The site on this Fusobacterium endonuclease posed a mixed chemical problem. Helices presented methionine and leucine among charged side chains, while neighbouring loops offered hydrophobic groups and exposed backbone. A nanobody had to cover the greasy parts without leaving polar groups stranded. All structures and outcomes here are computed predictions, plausible but not verified by measurement.

Target sequence: MLYKICGSCGNKIKHDEICSCRKKRGRGYDRENRNKVNAKFYNSREWKRMTALCKLRANGLDLYELEINKKIVKGSLTHHIEELENNRGRALDINNLIWVGDRTHALIHAEYEKSSEAKEKMQEILFKIIKKYTYGGDKKSFG

Starting nanobody: QVQLQESGGGLVQPGGSLRLSCAASGTISDRLQLGWYRQAPGKERELVASIIRGGMILYAESVEGRFTISRDNVKNTLYLQMNSLKPEDTAMYYCRDSTDNSWGQGTQVTVSS

Here is the predicted structure of the unmutated complex.
């Protein structure tokens, strides 16, 4: 089965599928060129190292499900809390990254699309969650 | 929580050099990410350079080749050597580790003729 990386969010999707983070087609040429640039970022060695660190910090678990819903669910990808398109200066900042599963990732993007207020509220929640994790999955800062 | 203190900023002419230091009150060798950030007036903070677990070093494109990050694990000090400075490097510089809320007070770098 062929897969590709979504240029908008970095999610792994089937080759002929439209990523859940998109609401509409958008303009084809400009959107397609931007997606190619972001796909290069999501395939970079730097990004792969950062996502491995985010997975390590989370002990492989979806941190939103764990902290909000109190459920143990395996994560699958790293989400930019402040999106790559909006703050490239924090693209590789672990304090802007959270390990989550596909369902949570879709939920987050749905909140981001509702309104600027819903987006900011979700971002605050995600930032509060990652503040609880500091060293290789330890929930406490020093113990 | 480790306390971080930045120093070494100042006023310098374009093309000049500065070396920033970040003294930590405790061990920094075990951090997932240690980095220098900067914030210019009216802009968001951005990661300038960092060392991540395993030793890989990351630079923002705008400073690659001009800035060098390094660390002394015995002295628990992070450094940023800044060469060939440009007016667009003018900002408050902060060091931060991957732990919660460890922003220092920052050190101002001003590049002006």
């Amino acid at each position: 089965m062929l897969y590709k990386i979504c240029g908008s969010c970095g999610n792994k999707i089937k080759h002929d599928e439209i990523c859940s983070c998109r609401k509409k087609r958008g303009r084809g040429y400009d959107r397609e060129n931007r997606n190619k640039v972001n796909a290069k970022f999501y395939n970079s060695r730097e990004w792969k190292r950062m996502t491995a660190l985010c997975k390590l910090r989370a002990n492989g678990l979806d941190l939103y499900e764990l902290e909000i819903n109190k459920k143990i669910v395996k994560g699958s990808l790293t989400h930019h809390i402040e999106e790559l398109e909006n703050n490239r200066g924090r693209a590789l900042d672990i304090n802007n990254l959270i390990w989550v599963g596909d369902r949570t990732h879709a939920l987050i993007h749905a909140e981001y699309e509702k309104s600027s207020e819903a987006k900011e509220k979700m971002q605050e929640i995600l930032f509060k969650i990652i503040k609880k994790y500091t060293y290789g999955g330890d929930k406490k800062s020093f113990g | 929580q480790v306390q971080l203190q930045e120093s070494g900023g100042g006023l310098v002419q374009p093309g000049g050099s500065l070396r920033l230091s970040c003294a930590a009150s405790g061990t920094i060798s075990d951090r997932l990410q240690l980095g220098w950030y900067r914030q210019a007036p009216g802009k968001e903070r951005e990661l300038v350079a960092s060392i991540i677990r395993g030793g890989m070093i990351l630079y923002a494109e705008s400073v690659e080749g001009r800035f060098t990050i390094s660390r002394d694990n015995v002295k628990n000090t992070l450094y940023l050597q800044m060469n060939s400075l440009k007016p667009e490097d003018t900002a408050m510089y902060y060091c931060r580790d991957s732990t919660d809320n460890s922003w220092g007070q920052g050190t101002q770098v001003t590049v002006s003729s």

Residues are numbered sequentially along each chain, not by an antibody convention.

## Design 1: position 56

Given Met56 to Val in CDR2, the model expected greatly diminished binding. Methionine had rested against the target's helical Arg45, Glu46 and Arg49, and the variant found no reliable placement. The shorter valine may have been unable to span those side chains in this background. The starting design remained the running best.

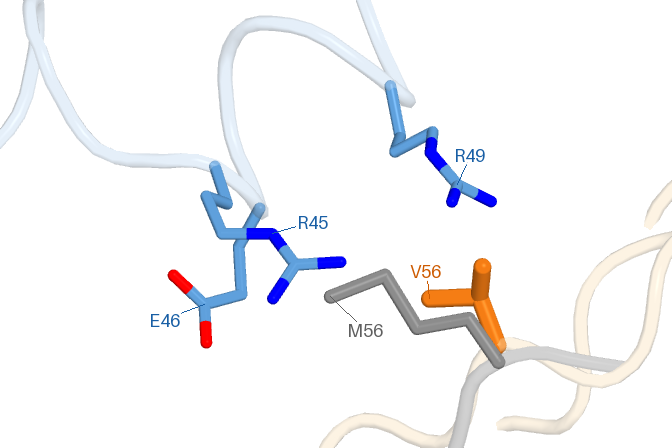
Met56 to Val, overlaid on the earlier pose beside target Arg45, Glu46 and Arg49, with the old side chain gray, the new orange and the target's residues blue. The close-ups each come from a single predicted structure, whose polar contacts are dashed; some don't hold up in repeat predictions, and the text doesn't count them.

## Design 2: positions 52, 98 and 99

Ile52 to Leu in CDR2, with Ser98 to Tyr and Thr99 to Asp in CDR3, made predicted binding much weaker. Ile52 had lain against the target's Arg49, Met50 and Leu53, Ser98 had grazed Ile94, Asn95 and Thr134, and Thr99 had met Thr134 and Tyr135. No convincing complex emerged. Burying aspartate's charge could have been costly, but no replacement could be singled out, and all were dropped.

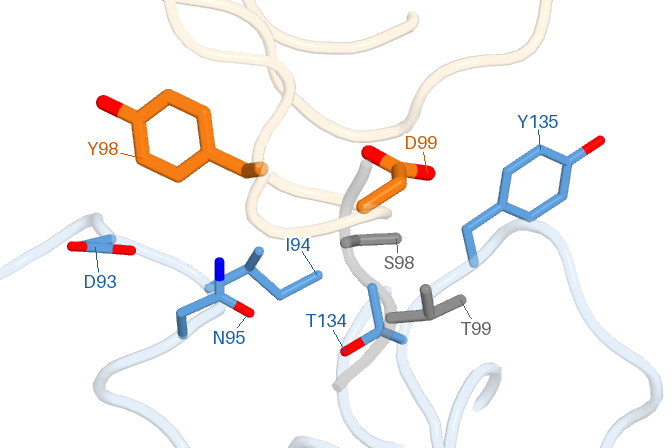
Ser98 to Tyr and Thr99 to Asp, with target Asp93, Ile94, Asn95, Thr134 and Tyr135.

## Design 3: positions 53, 58 and 96

The variant with Arg53 to Met and Leu58 to Tyr in CDR2, plus Arg96 to Thr in CDR3, was predicted to be a far weaker binder than the running best. Arg53 had brushed the target's Leu53 and Leu56, Leu58 had contacted Glu46 and Leu92, and Arg96 had sat near the like-charged Arg90. Any relief of that repulsion did not suffice to give a credible pose, and the set was discarded.

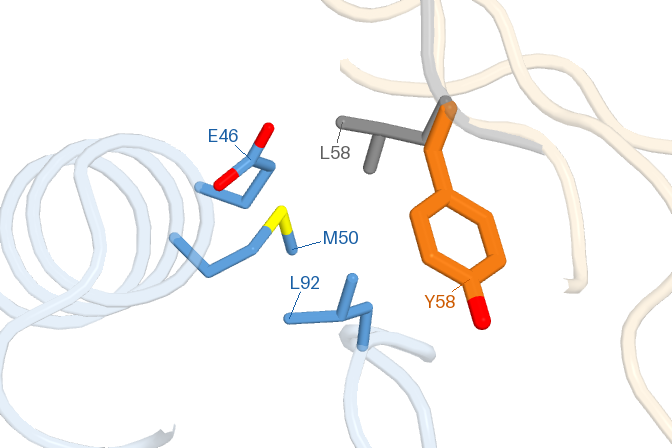
Leu58 to Tyr, overlaid on the earlier pose near target Glu46, Met50 and Leu92.

## Design 4: positions 52 and 56

With Ile52 to Leu and Met56 to Val, predicted affinity rose. Leu52 kept the target's Arg49, Met50 and Leu53 as partners, while Val56 retained only Arg49. The binder's Ile57 gained a backbone hydrogen bond to Arg49, Leu58 also reached Arg49, and Gln33 met Met50. Its framework lost contacts with the target's Asp93 and Gly89.

Valine alone had fared badly, so leucine's different branching apparently let CDR2 settle in a way that suited it. This became the running best.

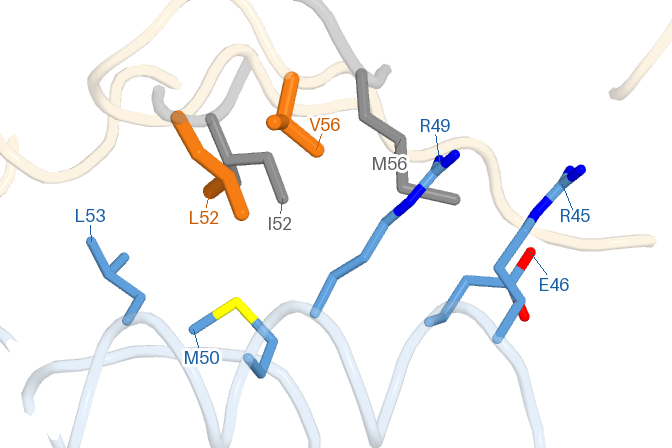
Ile52 to Leu and Met56 to Val, with target Arg45, Glu46, Arg49, Met50 and Leu53.

## Design 5: positions 30 and 98

For the variant with Asp30 to Asn in CDR1 and Ser98 to Tyr, predicted binding deteriorated sharply. Asp30 had only skimmed the target's Tyr135, and Ser98 had made a backbone hydrogen bond to Asn95. Those contacts did not explain why the binder no longer docked reliably. The pair was not retained.

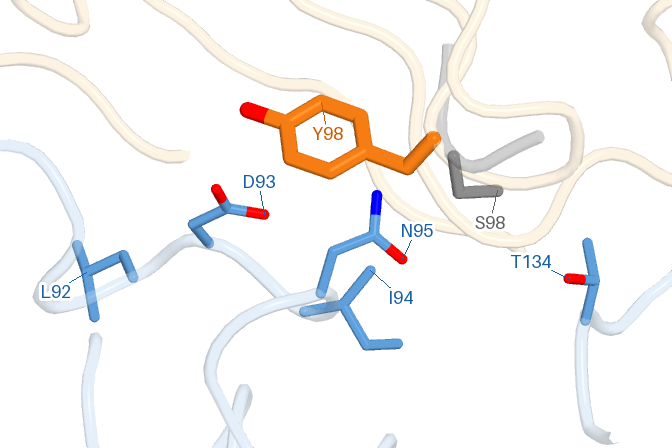
Ser98 to Tyr, with target Leu92, Asp93, Ile94, Asn95 and Thr134.

## Design 6: positions 31 and 53

Given Arg31 to Leu in CDR1 and Arg53 to Lys, the model expected much poorer binding. Arg31 had lightly touched the target's Tyr135, and Arg53 had by now formed a hydrogen bond to that residue's backbone. No dependable pose remained. Lysine preserves charge but not arginine's bonding geometry, although either replacement could have been responsible. Both were dropped.

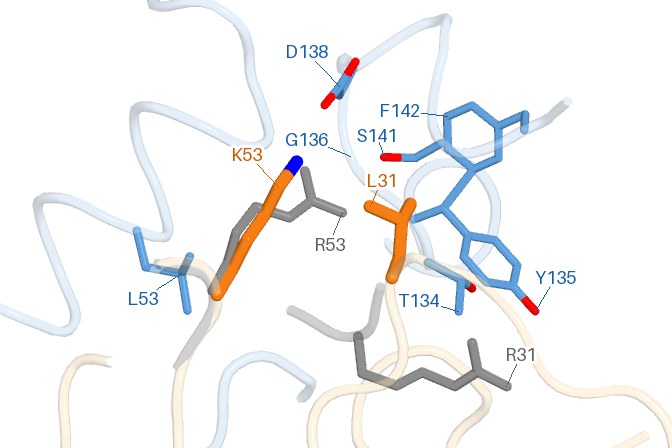
Arg53 to Lys and Arg31 to Leu, overlaid on the earlier pose near target Leu53, Thr134, Tyr135 and Gly136.

## Design 7: positions 30, 53 and 98

Asp30 to Asn, Arg53 to Leu and Ser98 to Tyr together made predicted binding stronger. The pose shifted. Tyr98 lay against the target's Asp93 and Ile94 and kept the backbone bond to Asn95, while Asn30 grazed Tyr135 and Gly136. The new leucine gave up arginine's hydrogen bond and lightly met the target's Leu53 and Leu56. The binder's Leu58 reached Leu92, and its Asn101 lost a bond to Asn95.

Only Arg53 to Leu distinguished this from Design 5, so it was decisive in that background, perhaps because an uncharged side chain let the binder reseat beside the target's leucines. All three were carried forward.

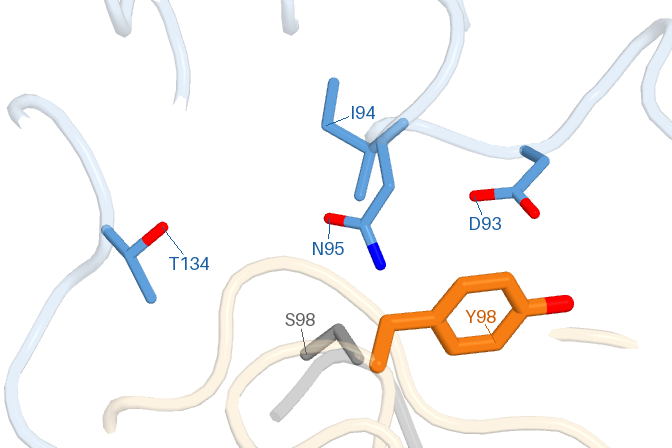
Ser98 to Tyr, with target Asp93, Ile94, Asn95 and Thr134.

## Design 8: position 26

The Gly26 to Asp variant was predicted to bind about as well as the running best. Neither residue at this CDR1 position made lasting contact with the target, which probably explained the indifference to added charge. Glycine stayed.

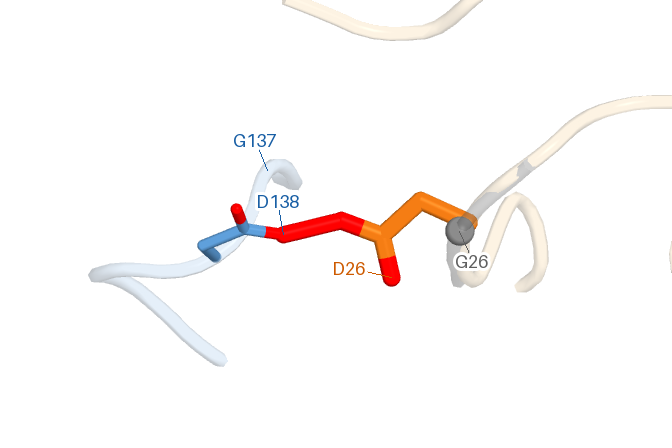
Gly26 to Asp, with target Gly137 and Asp138.

## Design 9: positions 98 and 100

With Tyr98 to Phe and Asp100 to Ser in CDR3, predicted affinity fell steeply. Tyr98 had covered the target's Asp93 and Ile94, whereas Asp100 had no persistent partner. The variant could not be placed with confidence. The tyrosine hydroxyl or an effect of aspartate on loop shape may have mattered, but the contacts did not settle this. Neither replacement was kept.

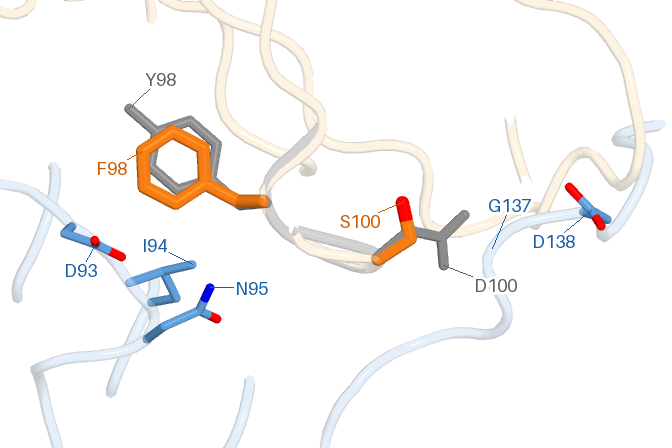
Tyr98 to Phe and Asp100 to Ser, overlaid on the earlier pose with target Asp93, Ile94, Asn95, Gly137 and Asp138.

## Design 10: positions 27 and 30

For the variant with Thr27 to Ile and Asn30 to Val, computed binding worsened greatly. Thr27 had made no regular contact, and Asn30 had just reached the target's Tyr135 and Gly136. No clear pose survived. Valine's branching may have constrained the CDR1 backbone, though its effect was not isolated. The running best stood.

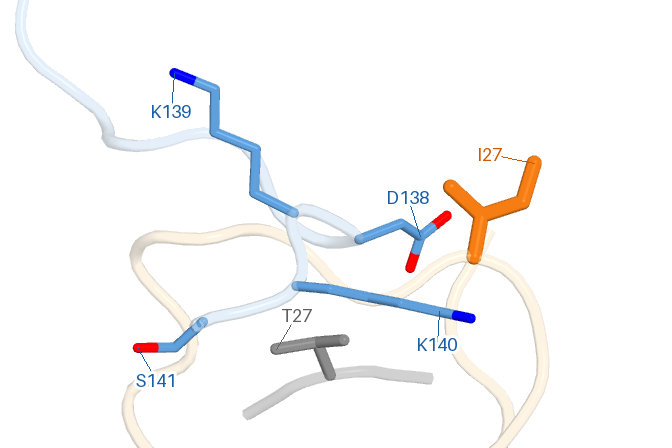
Thr27 to Ile, overlaid on the earlier pose near target Asp138, Lys139, Lys140 and Ser141.

## Design 11: position 57

Given Ile57 to Thr in CDR2, the model expected improved binding. Both residues bonded to the target's Arg49 through their backbone, and the binder's Thr99 lost contact with Thr134, so the contacts did not explain the gain. Threonine, similarly branched but polar, may have suited solvent exposure better. It joined the running best.

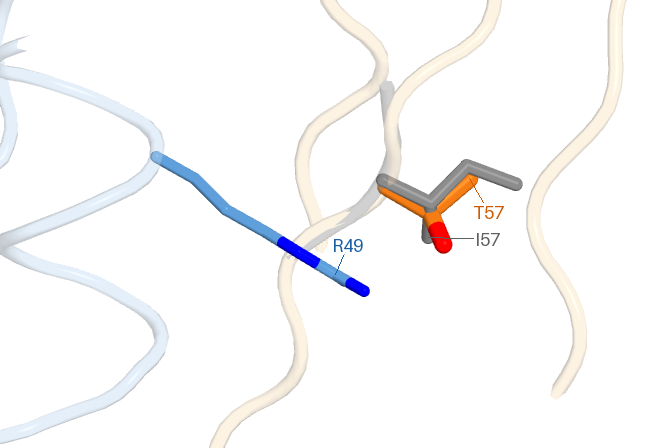
Ile57 to Thr beside target Arg49, with the old binder overlaid on the new pose.

## Design 12: positions 32, 53 and 99

Leu32 to Phe in CDR1, Leu53 to Tyr and Thr99 to Ala made modelled binding stronger. Leu32 had contacted the target's Leu53 and Arg57, and phenylalanine extended this to Ile94, Thr134, Tyr135 and Gly136. In place of leucine's glancing contacts, Tyr53 rested on the target's Leu56 and Gly136 and hydrogen-bonded to the Gly137 backbone. Ala99 traded threonine's bond to the Tyr135 backbone for packing against that residue. The binder's Asn30 gained a backbone-to-backbone bond with Gly136, and Arg31 settled against Tyr135.

The rings plausibly bridged the target's helix and glycine-rich loop, although credit belonged to the set. All three were kept.

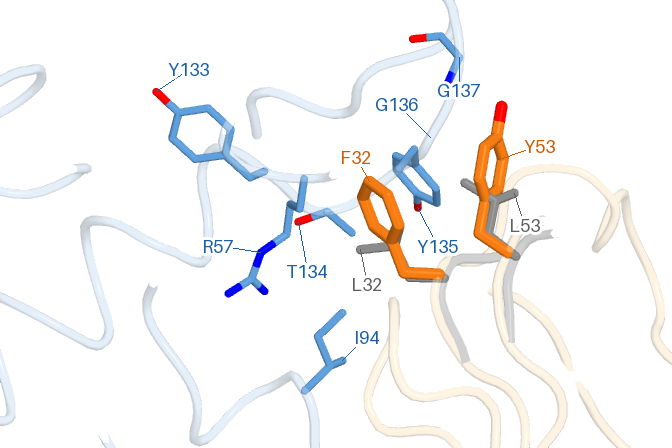
Leu32 to Phe and Leu53 to Tyr, with target Arg57, Ile94, Thr134, Tyr135, Gly136 and Gly137.

## Design 13: position 100

The Asp100 to His variant was predicted to be a much weaker binder than the running best. Aspartate now hydrogen-bonded to the target's Tyr135, and histidine yielded no trustworthy complex. A bulkier, largely neutral ring probably could not stand in for the compact carboxylate. Asp100 stayed.

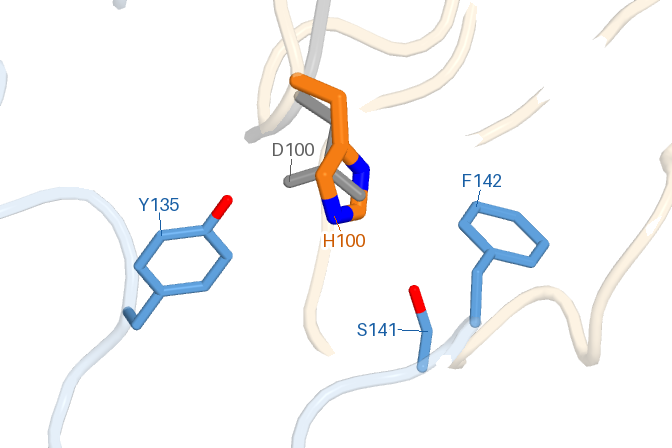
Asp100 to His, with target Tyr135, Ser141 and Phe142.

## Design 14: position 98

With Tyr98 to Met, expected affinity dropped markedly, and the pose became uncertain. Methionine could in principle have made the same backbone bond to the target's Asn95, so the likelier loss was tyrosine's broad, polar-tipped side chain against Asp93 and Ile94. Tyrosine was retained.

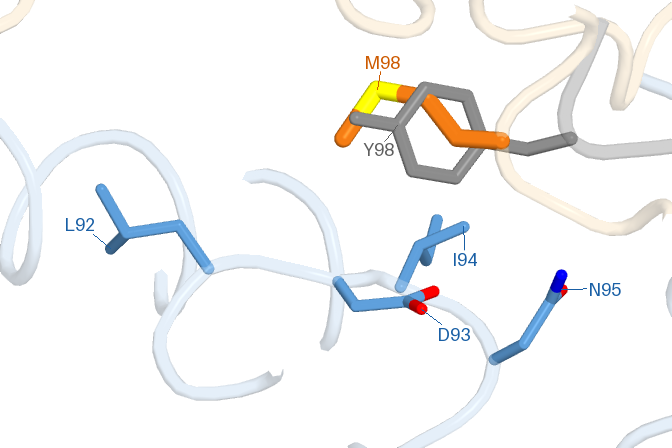
Tyr98 to Met, overlaid on the earlier pose with target Leu92, Asp93, Ile94 and Asn95.

## Design 15: positions 52 and 59

For the variant with Leu52 to Phe and Tyr59 to Arg in CDR2, predicted binding deteriorated severely. Leu52 had fitted against the target's Met50 and Leu53, while Tyr59 had grazed Glu46. No reliable arrangement was found. Phenylalanine may have crowded the helix, but arginine could also have contributed. Both were dropped.

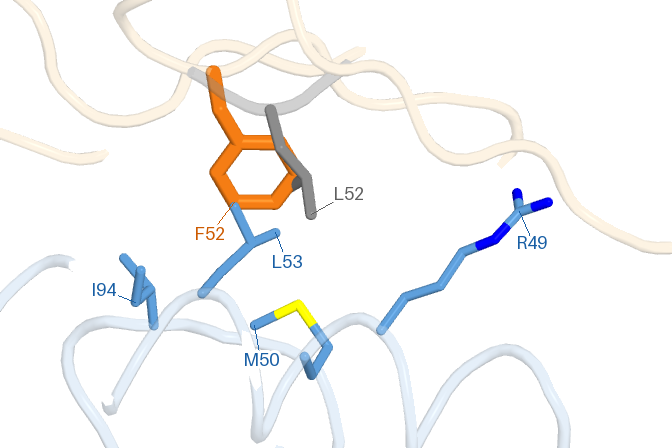
Leu52 to Phe, with target Arg49, Met50, Leu53 and Ile94.

## Design 16: positions 30 and 53

Given Asn30 to Thr and Tyr53 to Trp, the model expected greatly diminished binding. Thr30 merely brushed the target's Tyr135 and lacked the backbone bond to Gly136. Trp53 kept Leu56 but lost both the Gly136 contact and the bond to Gly137. Together they seemed to release the glycine-rich loop, and neither was kept.

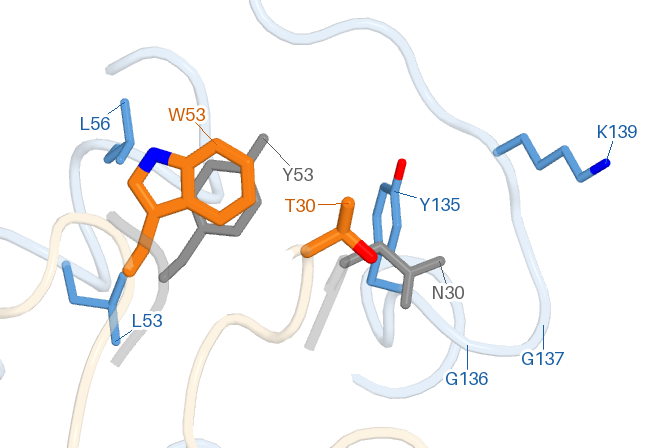
Tyr53 to Trp and Asn30 to Thr, with target Leu53, Leu56, Tyr135, Gly136 and Gly137.

## What the target wanted

Design 12 was the overall best, predicted to bind far better than the start, with a confidently modelled interface.

Final nanobody: QVQLQESGGGLVQPGGSLRLSCAASGTISNRFQLGWYRQAPGKERELVASILYGGVTLYAESVEGRFTISRDNVKNTLYLQMNSLKPEDTAMYYCRDYADNSWGQGTQVTVSS

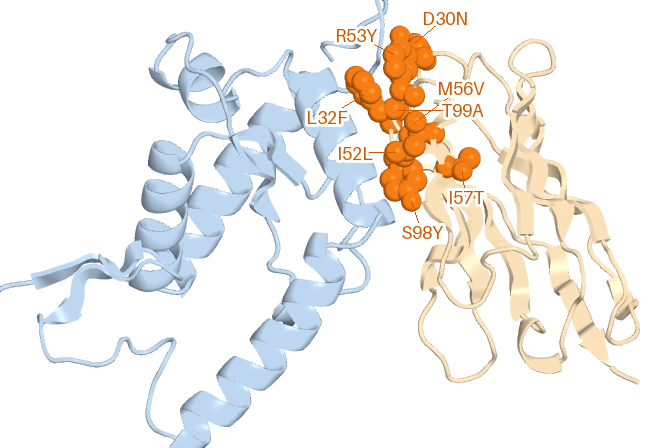
The final complex, with the target pale blue, the binder pale orange and side chains that differ from the start as orange spheres.

Against the target's helical Arg49, Met50 and Leu53, the predictions favored aliphatic side chains: binder Leu52 paired with Val56, and Leu58. Threonine was preferred to isoleucine at binder position 57, whose backbone held Arg49.

At the target's Tyr135 to Gly137 loop, they favored the binder's aromatic Phe32 and Tyr53 together with a small Ala99, and hydrogen bonds from Asp100 and the Asn30 backbone. Along the target's Leu92 to Asn95, the binder's Gln33 bonded to exposed backbone, Tyr98 supplied a broad ring, and Arg96 paired with Asp93. The binder's framework added Leu47 against Leu92 and a salt bridge from Glu64 to Arg45.

The predictions argued against methionine at binder position 98, histidine at 100, and Val56 without Leu52. Phenylalanine at 52, tryptophan at 53 and valine or threonine at 30 were suspect, though tested only in combinations. Above all, they favored judging replacements together, since the same side chain could fare very differently with new partners.